# Redesigning a minibinder for a Nitrososphaera protein

The starting design was a 91-residue minibinder set against an oligoketide cyclase/lipid transport protein from Nitrososphaera.

The target sequence, which may be one domain of the protein: MTTINASRKVQAPLDRVWEIIADVDSEPKYYPGLNSVRNISTNGNVIEREVTVGFRNSHGKQTVMLNPKRSVEVIMREGVMTGKRTVTLTPLDGGTATKIDISWDIEVPGVPVLFRGNVKNNIAKGTEEALERIARATQ

The starting binder: NNSDEPYGFTEEELRVIFEAVKEANDNIISVDPKTGIATDADGNVFDLRKLLPKEAEAMLQYIIDEFEEEGLDEDILDKLIDIYDELRASQ

Co-folded model of the target and the binder:
């Protein structure tokens, strides 16, 4: 299991940041390598979806759990990548700023061992880019 | 040293594979062309001559699939595809 973490403080209230991250259908705009999202079903704050990722144009199935104004959890089942990505929001500066934490806890069983470091580094870079894109969207 | 292994690569095939690994994997900082010892940016060391008998099909397929459009010299890619096809035919 590999853990990847990234953080960013944005000058926006938590409710504004939540509007951006809770719109999970728009995640391809923010995460490099996530090519498409297709929702299979939605039940309250739980979404079952199919995605395509740019590694080998691979299909994946995911469960997305929204915890309003707190976090978005994405559970990735079987395939090239398995595990969990969590986005967590923390209010800062009396509510005028927000800390965004993105945490991956994953395995990449479809990737040869020699290339797992390469993939891990690409996910880390893509996560920093996602934080930057989210921050820009709050402006 | 390939008599008891599932598939043995010629020295020329190994040279092509080592070049492809170095070109395709930007986390690898060096590959010794004689020994097949690779070092990555995280300080990990891989002995490619020991790794290939175990993972060759998956590794060659990965490199070809990920870099067939861009990221490898076309001559290296063509040779790698030939090696991969021979490996698959041997099974």
């Amino acid at each position: 299991m590999t853990t990847i973490n990234a953080s960013r403080k944005v000058q926006a209230p938590l409710d504004r940041v939540w509007e951006i991250i809770a719109d999970v259908d728009s995640e391809p705009k923010y995460y490099p390598g996530l090519n498409s999202v297709r929702n299979i079903s939605t039940n309250g704050n739980v979404i079952e979806r199919e995605v395509t990722v740019g590694f080998r144009n691979s299909h994946g199935k995911q469960t997305v759990m929204l915890n309003p104004k707190r976090s978005v959890e994405v559970i990735m089942r079987e395939g090239v990548m398995t595990g969990k990505r969590t986005v967590t929001l923390t209010p800062l500066d009396g509510g005028t700023a927000t800390k965004i934490d993105i945490s991956w806890d994953i395995e990449v069983p479809g990737v040869p061992v020699l290339f797992r470091g390469n993939v891990k580094n690409n996910i880390a870079k893509g996560t920093e880019e996602a934080l930057e894109r989210i921050a820009r969207a709050t402006q | 040293n390939n008599s008891d292994e599932p598939y043995g690569f010629t020295e020329e095939e190994l040279r092509v594979i080592f070049e492809a690994v170095k070109e395709a994997n930007d986390n690898i900082i060096s590959v010794d062309p004689k020994t097949g010892i690779a070092t990555d940016a995280d300080g990990n060391v891989f002995d490619l001559r020991k790794l290939l008998p175990k993972e060759a099909e998956a590794m060659l397929q990965y490199i070809i699939d990920e870099f067939e459009e861009e990221g490898l010299d076309e001559d290296i890619l063509d040779k790698l595809i030939d090696i991969y096809d021979e490996l698959r035919a041997s099974q």

All structures and binding effects described here were computed, and none was measured.

The binder sat against a target helix bearing two hydrophobic side chains, Leu114 and Phe115. Binder Val21, Phe46, Leu48 and Met59 gathered around the leucine, while Ala24, Tyr62 and Ile63 met the phenylalanine. Binder Leu51 rested on the adjacent target Val113.

In the loop after the binder's first helix, Asn25 hydrogen-bonded to the backbone of target Leu114, and Asp26 to target Asn118. From the second helix, Asp65 and Glu66 reached a target loop carrying Phe55 and Arg56.

Each trial applied mutations to the best design so far, the incumbent, and was compared with it.

## Trial 1: L51F

The L51F variant's predicted engagement with the target intensified, and it became the incumbent. Leu51, in a binder loop, had rested on target Val113, which the larger phenylalanine only grazed. Nearby, binder Phe46 picked up Val113, and binder Ile28 met target Leu114 as Leu48 loosened its hold on it. The benefit may have come from this repacking of hydrophobic neighbours.

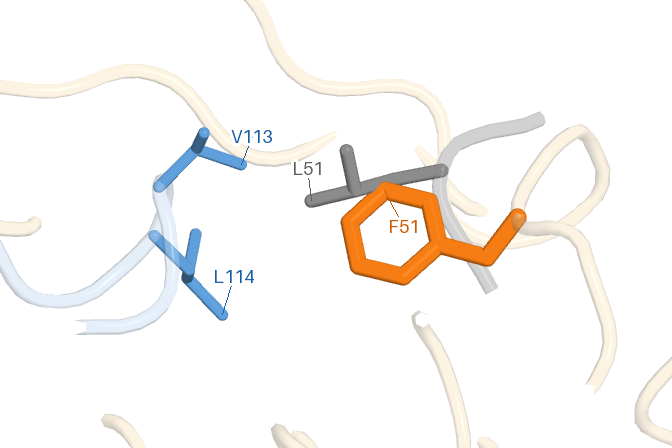
L51F, with the old side chain in gray, the new one in orange, and target Val113 and Leu114 in blue. Dashes in these pictures mark polar contacts in a single prediction; the description keeps to bonds found in a majority of the models.

## Trial 2: E69W

The E69W variant was predicted to bind about as well as the incumbent and was not kept. On the second helix, Glu69 had brushed target Arg56, whereas tryptophan lay against target Phe55. Binder Asp26 meanwhile lost its hydrogen bond to target Asn118 and its salt bridge to Lys125, perhaps cancelling any benefit from the aromatic contact.

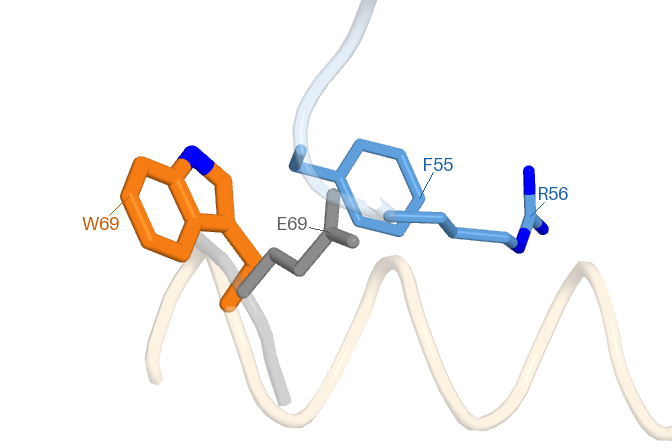
E69W beside target Phe55 and Arg56.

## Trial 3: N25Y+M59I

Variant N25Y+M59I showed a large loss in predicted affinity and was discarded. Binder Asn25 had bonded to the backbone of target Leu114 while touching Phe115 and Asn118. Met59, on the second helix, had only skimmed target Pro112 and Leu114. The variant could not be placed reliably. A bulky tyrosine may not fit where the small amide did, although M59I could share the blame.

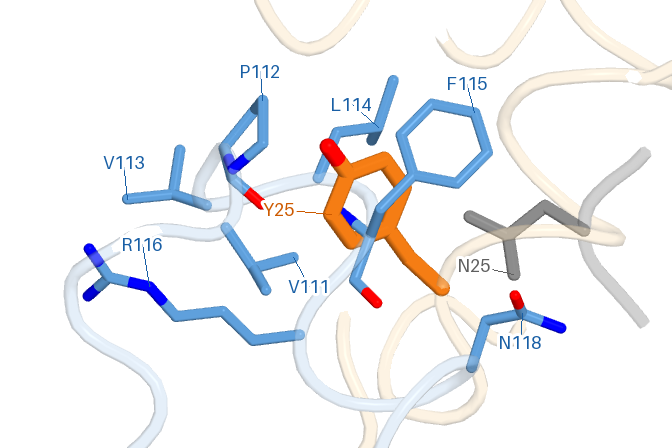
N25Y laid onto the earlier design's pose, near target residues including Leu114, Phe115 and Asn118.

## Trial 4: N27D+I28V

Binding computed for N27D+I28V was far weaker, so the incumbent stayed. In the binder loop, Asn27 had lain against target Gly117 and Asn118 and hydrogen-bonded to Asn121. Aspartate hardly touched them, and the shorter Val28 gave up isoleucine's contact with target Leu114. Both the added charge and the reduced hydrophobic reach were plausible costs.

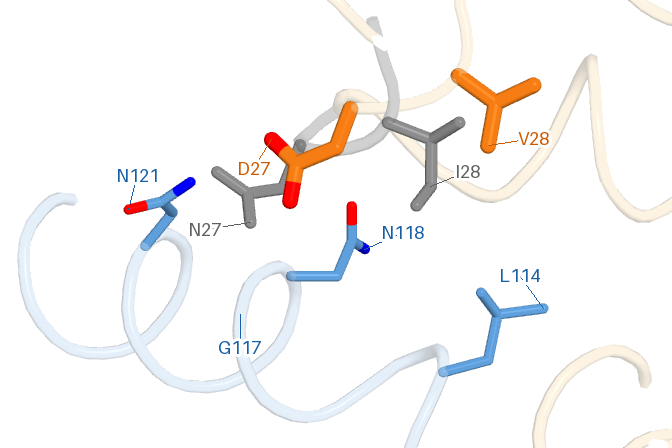
N27D+I28V with target Leu114, Gly117, Asn118 and Asn121.

## Trial 5: F46D+F51R

With F46D+F51R in the binder, the complex was expected to be far less stable, and the pair was dropped. Phe46, on the third strand, had covered target Val113 and Leu114, but aspartate reached only the leucine. Arg51 lost even the light touch that Phe51 had on Val113. Charged groups probably made poor partners for this greasy patch, which offered little to repay them for shedding water.

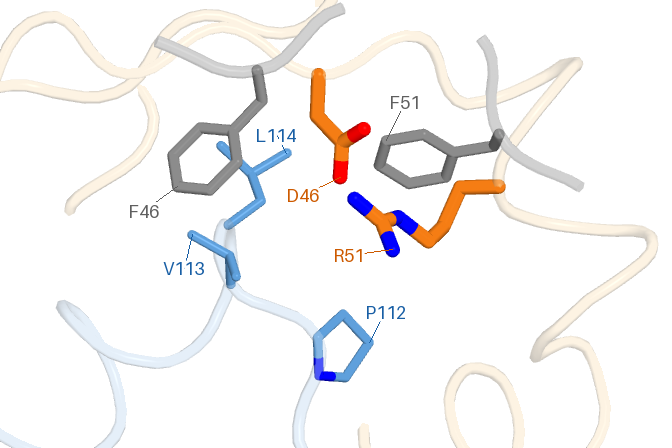
F46D+F51R near target Pro112, Val113 and Leu114.

## Trial 6: N25L+I63L

The N25L+I63L variant's modelled engagement with the target faded sharply, leaving the incumbent in place. Binder Leu25 still touched target Leu114, Phe115 and Asn118, but its hydrocarbon side chain could not reproduce asparagine's hydrogen bond to the target backbone. On the second helix, Leu63 met Phe115 as isoleucine had. The missing bond was the likelier cause, though neither mutation was tested alone.

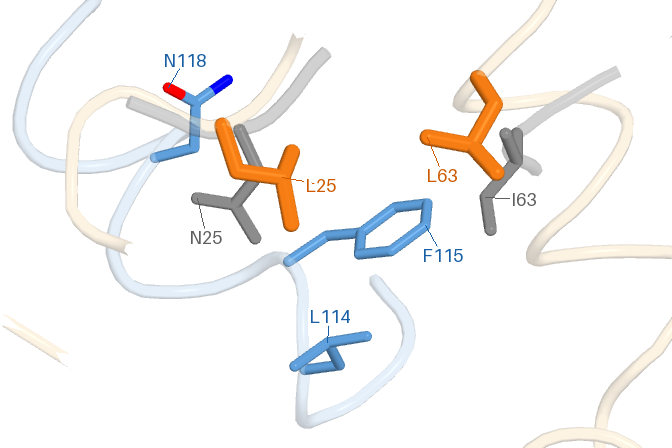
N25L+I63L with target Leu114, Phe115 and Asn118.

## Trial 7: A24V+F46Y

The A24V+F46Y variant was predicted to bind far worse and was set aside. At the end of the first helix, Ala24 had been in only faint contact with target Phe115 and Asn118. Valine pressed on the former and hydrogen-bonded through its backbone to the latter. Tyr46, however, lost phenylalanine's hold on target Val113 and Leu114, and binder Asn27 slipped off target Gly117 and Asn118. Tyrosine's hydroxyl may have suited the hydrophobic patch poorly, outweighing anything valine added.

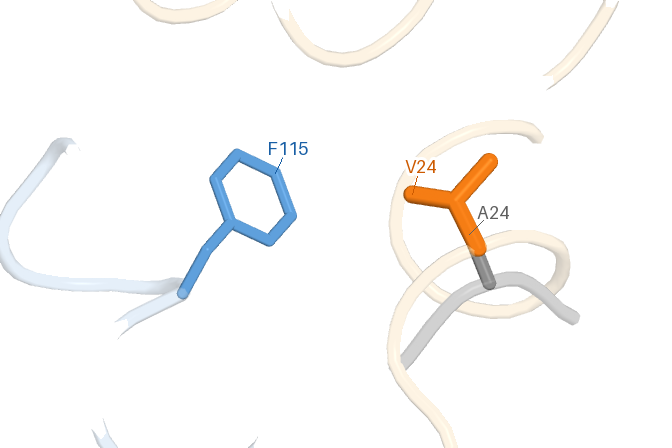
A24V beside target Phe115.

## Trial 8: N27D+L48N

For variant N27D+L48N, the prediction was a large loss in affinity, and the incumbent stood. Binder Asn27 had engaged target Gly117, Asn118 and Asn121, while loop residue Leu48 had just reached target Leu114. No dependable structure of the new complex emerged. Aspartate at 27 had now featured in two steep losses, which cast suspicion on it, but each time it came with another mutation.

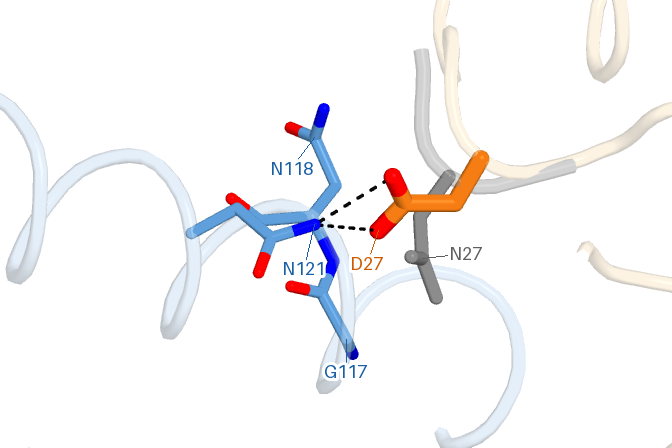
N27D with target Gly117, Asn118 and Asn121.

## Trial 9: F46I+E69Q

The calculation for F46I+E69Q gave weaker binding, and neither mutation was retained. Binder Ile46 kept target Leu114 but let go of Val113, which binder Phe51 took up. Gln69 traded glutamate's glancing contact with target Arg56 for packing against Phe55. The result suggested that hydrophobicity alone might not replace the broad ring at 46, though E69Q's share was unknown.

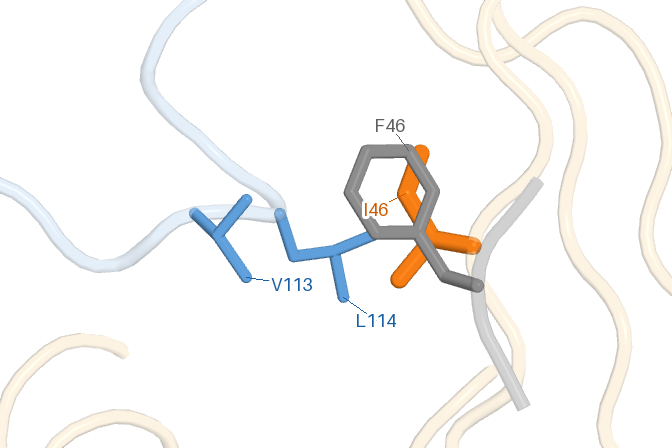
F46I beside target Val113 and Leu114.

## Trial 10: I28V+A58E

Once the binder acquired I28V+A58E, the modelled complex was less stable, so the incumbent remained. Trimming Ile28 to valine again removed its contact with target Leu114, and binder Phe46 came off target Val113. Position 58, on the second helix, only grazed target Pro112 with either side chain. Thinner hydrophobic packing could explain the loss, as could the new charge near the proline.

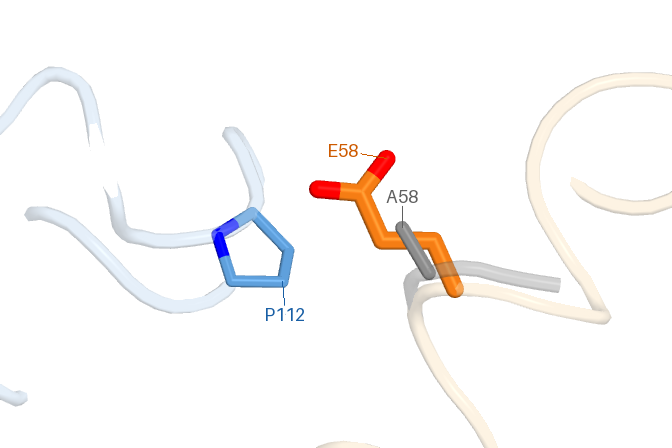
A58E near target Pro112.

## Trial 11: N25M

The N25M variant's predicted engagement fell steeply, and it was rejected. No binding arrangement could be assigned with confidence, but this time the loss belonged to position 25 alone. Tyrosine, leucine and methionine all lack the compact amide with which binder Asn25 bonded to the backbone of target Leu114. Losing that bond was a reasonable explanation for all three results.

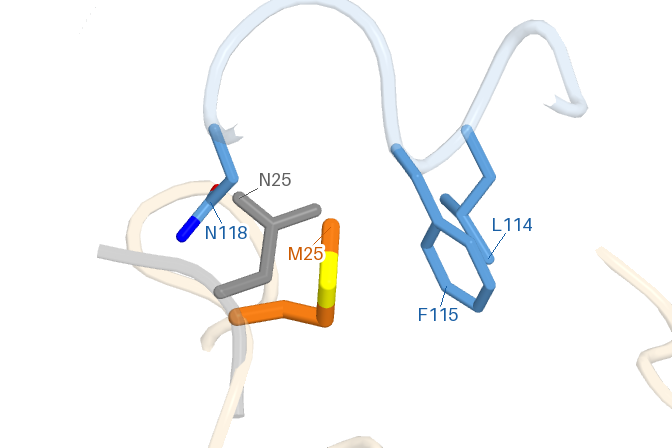
N25M with target Leu114, Phe115 and Asn118.

## Trial 12: A24I+N27I

The A24I+N27I variant was predicted to bind better, and both mutations joined L51F in the incumbent. Binder Ile24 settled against target Phe115, which alanine had scarcely reached, and its backbone hydrogen-bonded to target Asn118. Ile27 gave up asparagine's hydrogen bond to target Asn121 but lay along Gly117, Asn118 and Asn121. Binder Asp26 switched to bonding Asn118 through its backbone, while Ile28 left target Leu114.

Added nonpolar contact probably outweighed the losses, though the credit could not be divided. Valine at 24 had made similar contacts in the unsuccessful A24V+F46Y, so those contacts did not guarantee a gain.

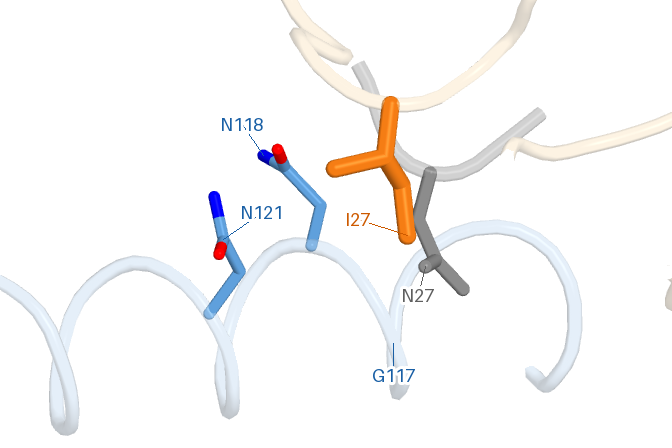
N27I beside target Gly117, Asn118 and Asn121.

## Trial 13: Y62I+E66D

Variant Y62I+E66D registered a loss in computed affinity and was not carried forward. From the second helix, Tyr62 had spanned target Phe55, Arg56, Val111, Pro112 and Phe115. Isoleucine kept most of these but lost Val111 and a backbone hydrogen bond to Arg56. Asp66 lost glutamate's faint touch on Phe55 and Arg56. The smaller side chains may have covered this surface less fully.

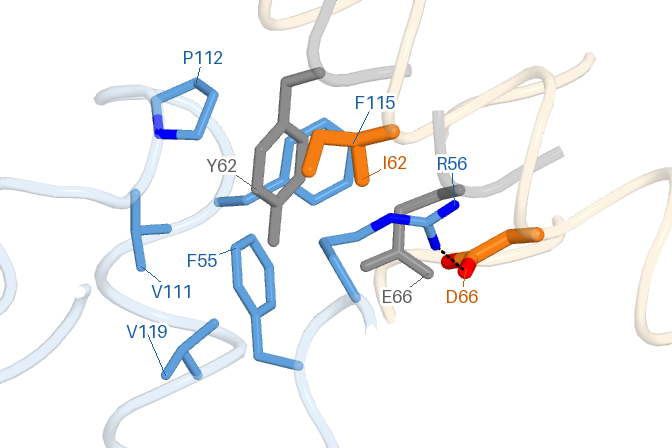
Y62I+E66D among target Phe55, Arg56, Val111, Pro112, Phe115 and Val119.

## Trial 14: E66Q

Computed binding for E66Q was essentially unaltered, and the incumbent held. The neutral glutamine leaned on target Phe55, which glutamate had only brushed, and binder Glu69 also met that ring. In exchange, binder Tyr62 lost its contact with target Val111 and its backbone bond to Arg56. The changes apparently balanced.

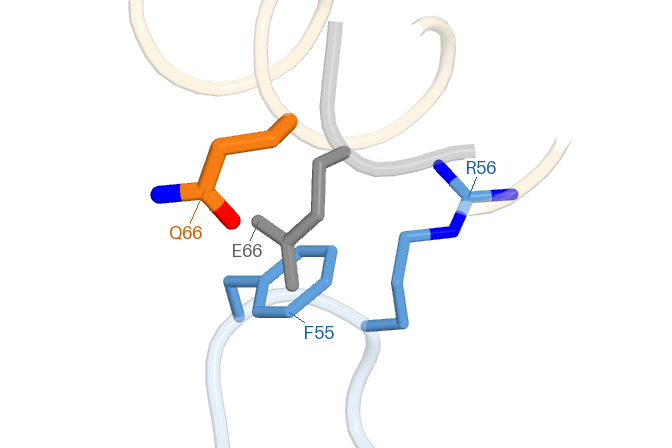
E66Q next to target Phe55 and Arg56.

## Trial 15: E23A

With E23A, the complex was expected to be about as stable as before, and the mutation was not adopted. Neither glutamate nor alanine at this first-helix position made lasting contact with the target, which probably explained the indifference.

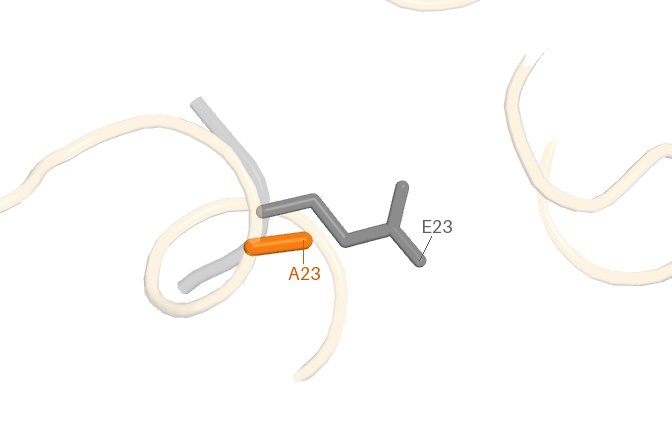
E23A, with no target residue close enough to be drawn.

## Trial 16: E66Q+E69Y

The E66Q+E69Y variant's modelled engagement strengthened, making it the new incumbent. Binder Glu66 had skimmed target Phe55 and Arg56, and Glu69 had rested on Arg56. Now Gln66, Tyr69 and the neighbouring Asp65 all closed around Phe55, while Tyr62 gave up the same contacts as with E66Q alone.

Since E66Q had been neutral by itself, the tyrosine seemed to make the difference, plausibly through ring-to-ring packing. It may still have needed the glutamine: E69Y was never tried alone, and tryptophan at 69 had brought no gain in an earlier design containing Glu66.

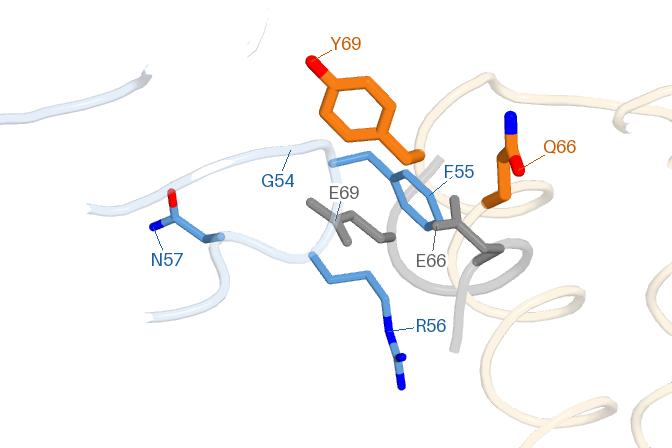
E66Q+E69Y with target Gly54, Phe55, Arg56 and Asn57.

## Trial 17: V21N+Q66R

The V21N+Q66R variant was predicted to bind much worse and was dropped. Val21, on the first helix, had nestled against target Leu114, and Gln66 against target Phe55. The variant's placement was too uncertain to reveal new contacts. A polar amide beside the leucine could have been costly, as could a positive charge near target Arg56.

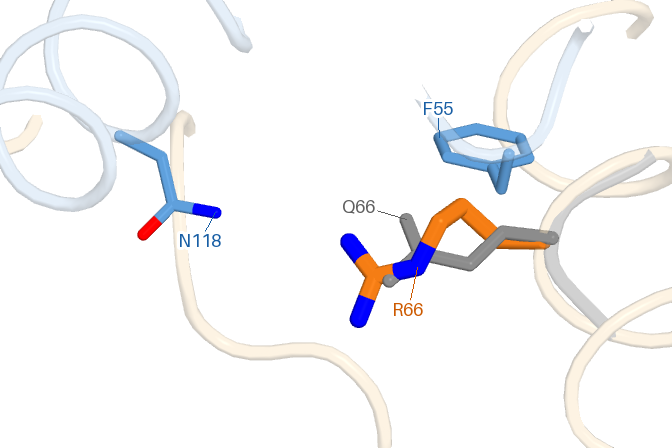
Q66R laid onto the earlier design's pose, with target Phe55 and Asn118.

## Trial 18: V21Y+F46H

Variant V21Y+F46H brought a large drop in predicted affinity, and the incumbent was unchanged. Binder Tyr21 kept valine's contact with target Leu114, hydrogen-bonded to its backbone and reached Phe115, which binder Asn25 ceased to touch. His46 met both target Val113 and Leu114, where Phe46 had by then held only Leu114. These mostly added contacts did not explain the loss, though crowding by tyrosine and histidine's polarity were possibilities.

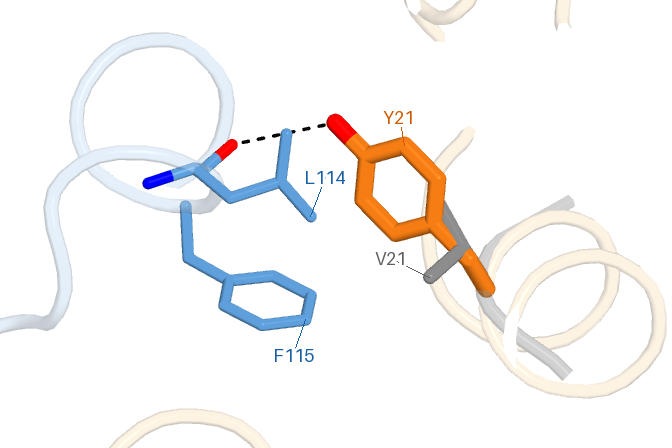
V21Y beside target Leu114 and Phe115.

## The final design: A24I+N27I+L51F+E66Q+E69Y

The best design came from trial 16 and was predicted to bind far better than the start, with a confidently modelled interface.

Its sequence: NNSDEPYGFTEEELRVIFEAVKEINDIIISVDPKTGIATDADGNVFDLRKFLPKEAEAMLQYIIDQFEYEGLDEDILDKLIDIYDELRASQ

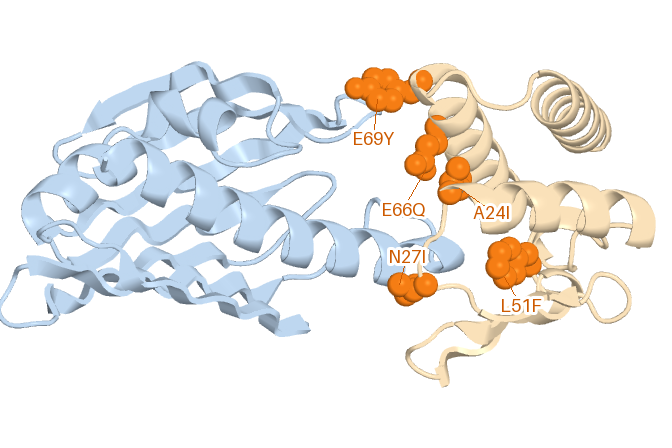
The whole final complex, with the target in pale blue, the binder in pale orange and the side chains that differ from the start as orange spheres.

## What this target wants from a binder

The predictions favored a hydrophobic surround for target Leu114 and Phe115, with binder Val21, Phe46 and Met59 at the leucine and Ile24, Tyr62 and Ile63 at the phenylalanine. Phenylalanine at binder position 51 also helped, apparently indirectly. Within that surround they favored keeping Asn25, whose small amide bonded to the target backbone.

Further along the target helix, the preferred design laid isoleucine 27 across Gly117, Asn118 and Asn121, while binder Asp26 formed a salt bridge with target Lys125. At the target loop, it brought binder Tyr62, neutral Gln66 and aromatic Tyr69 against Phe55, and paired binder Asp65 with Arg56.

The clearest thing to avoid was replacing Asn25. With less certainty, because the mutations came in pairs, the predictions also disfavored replacing Phe46, putting polar or bulky residues at 21, placing aspartate at 27, and shrinking Ile28 or Tyr62.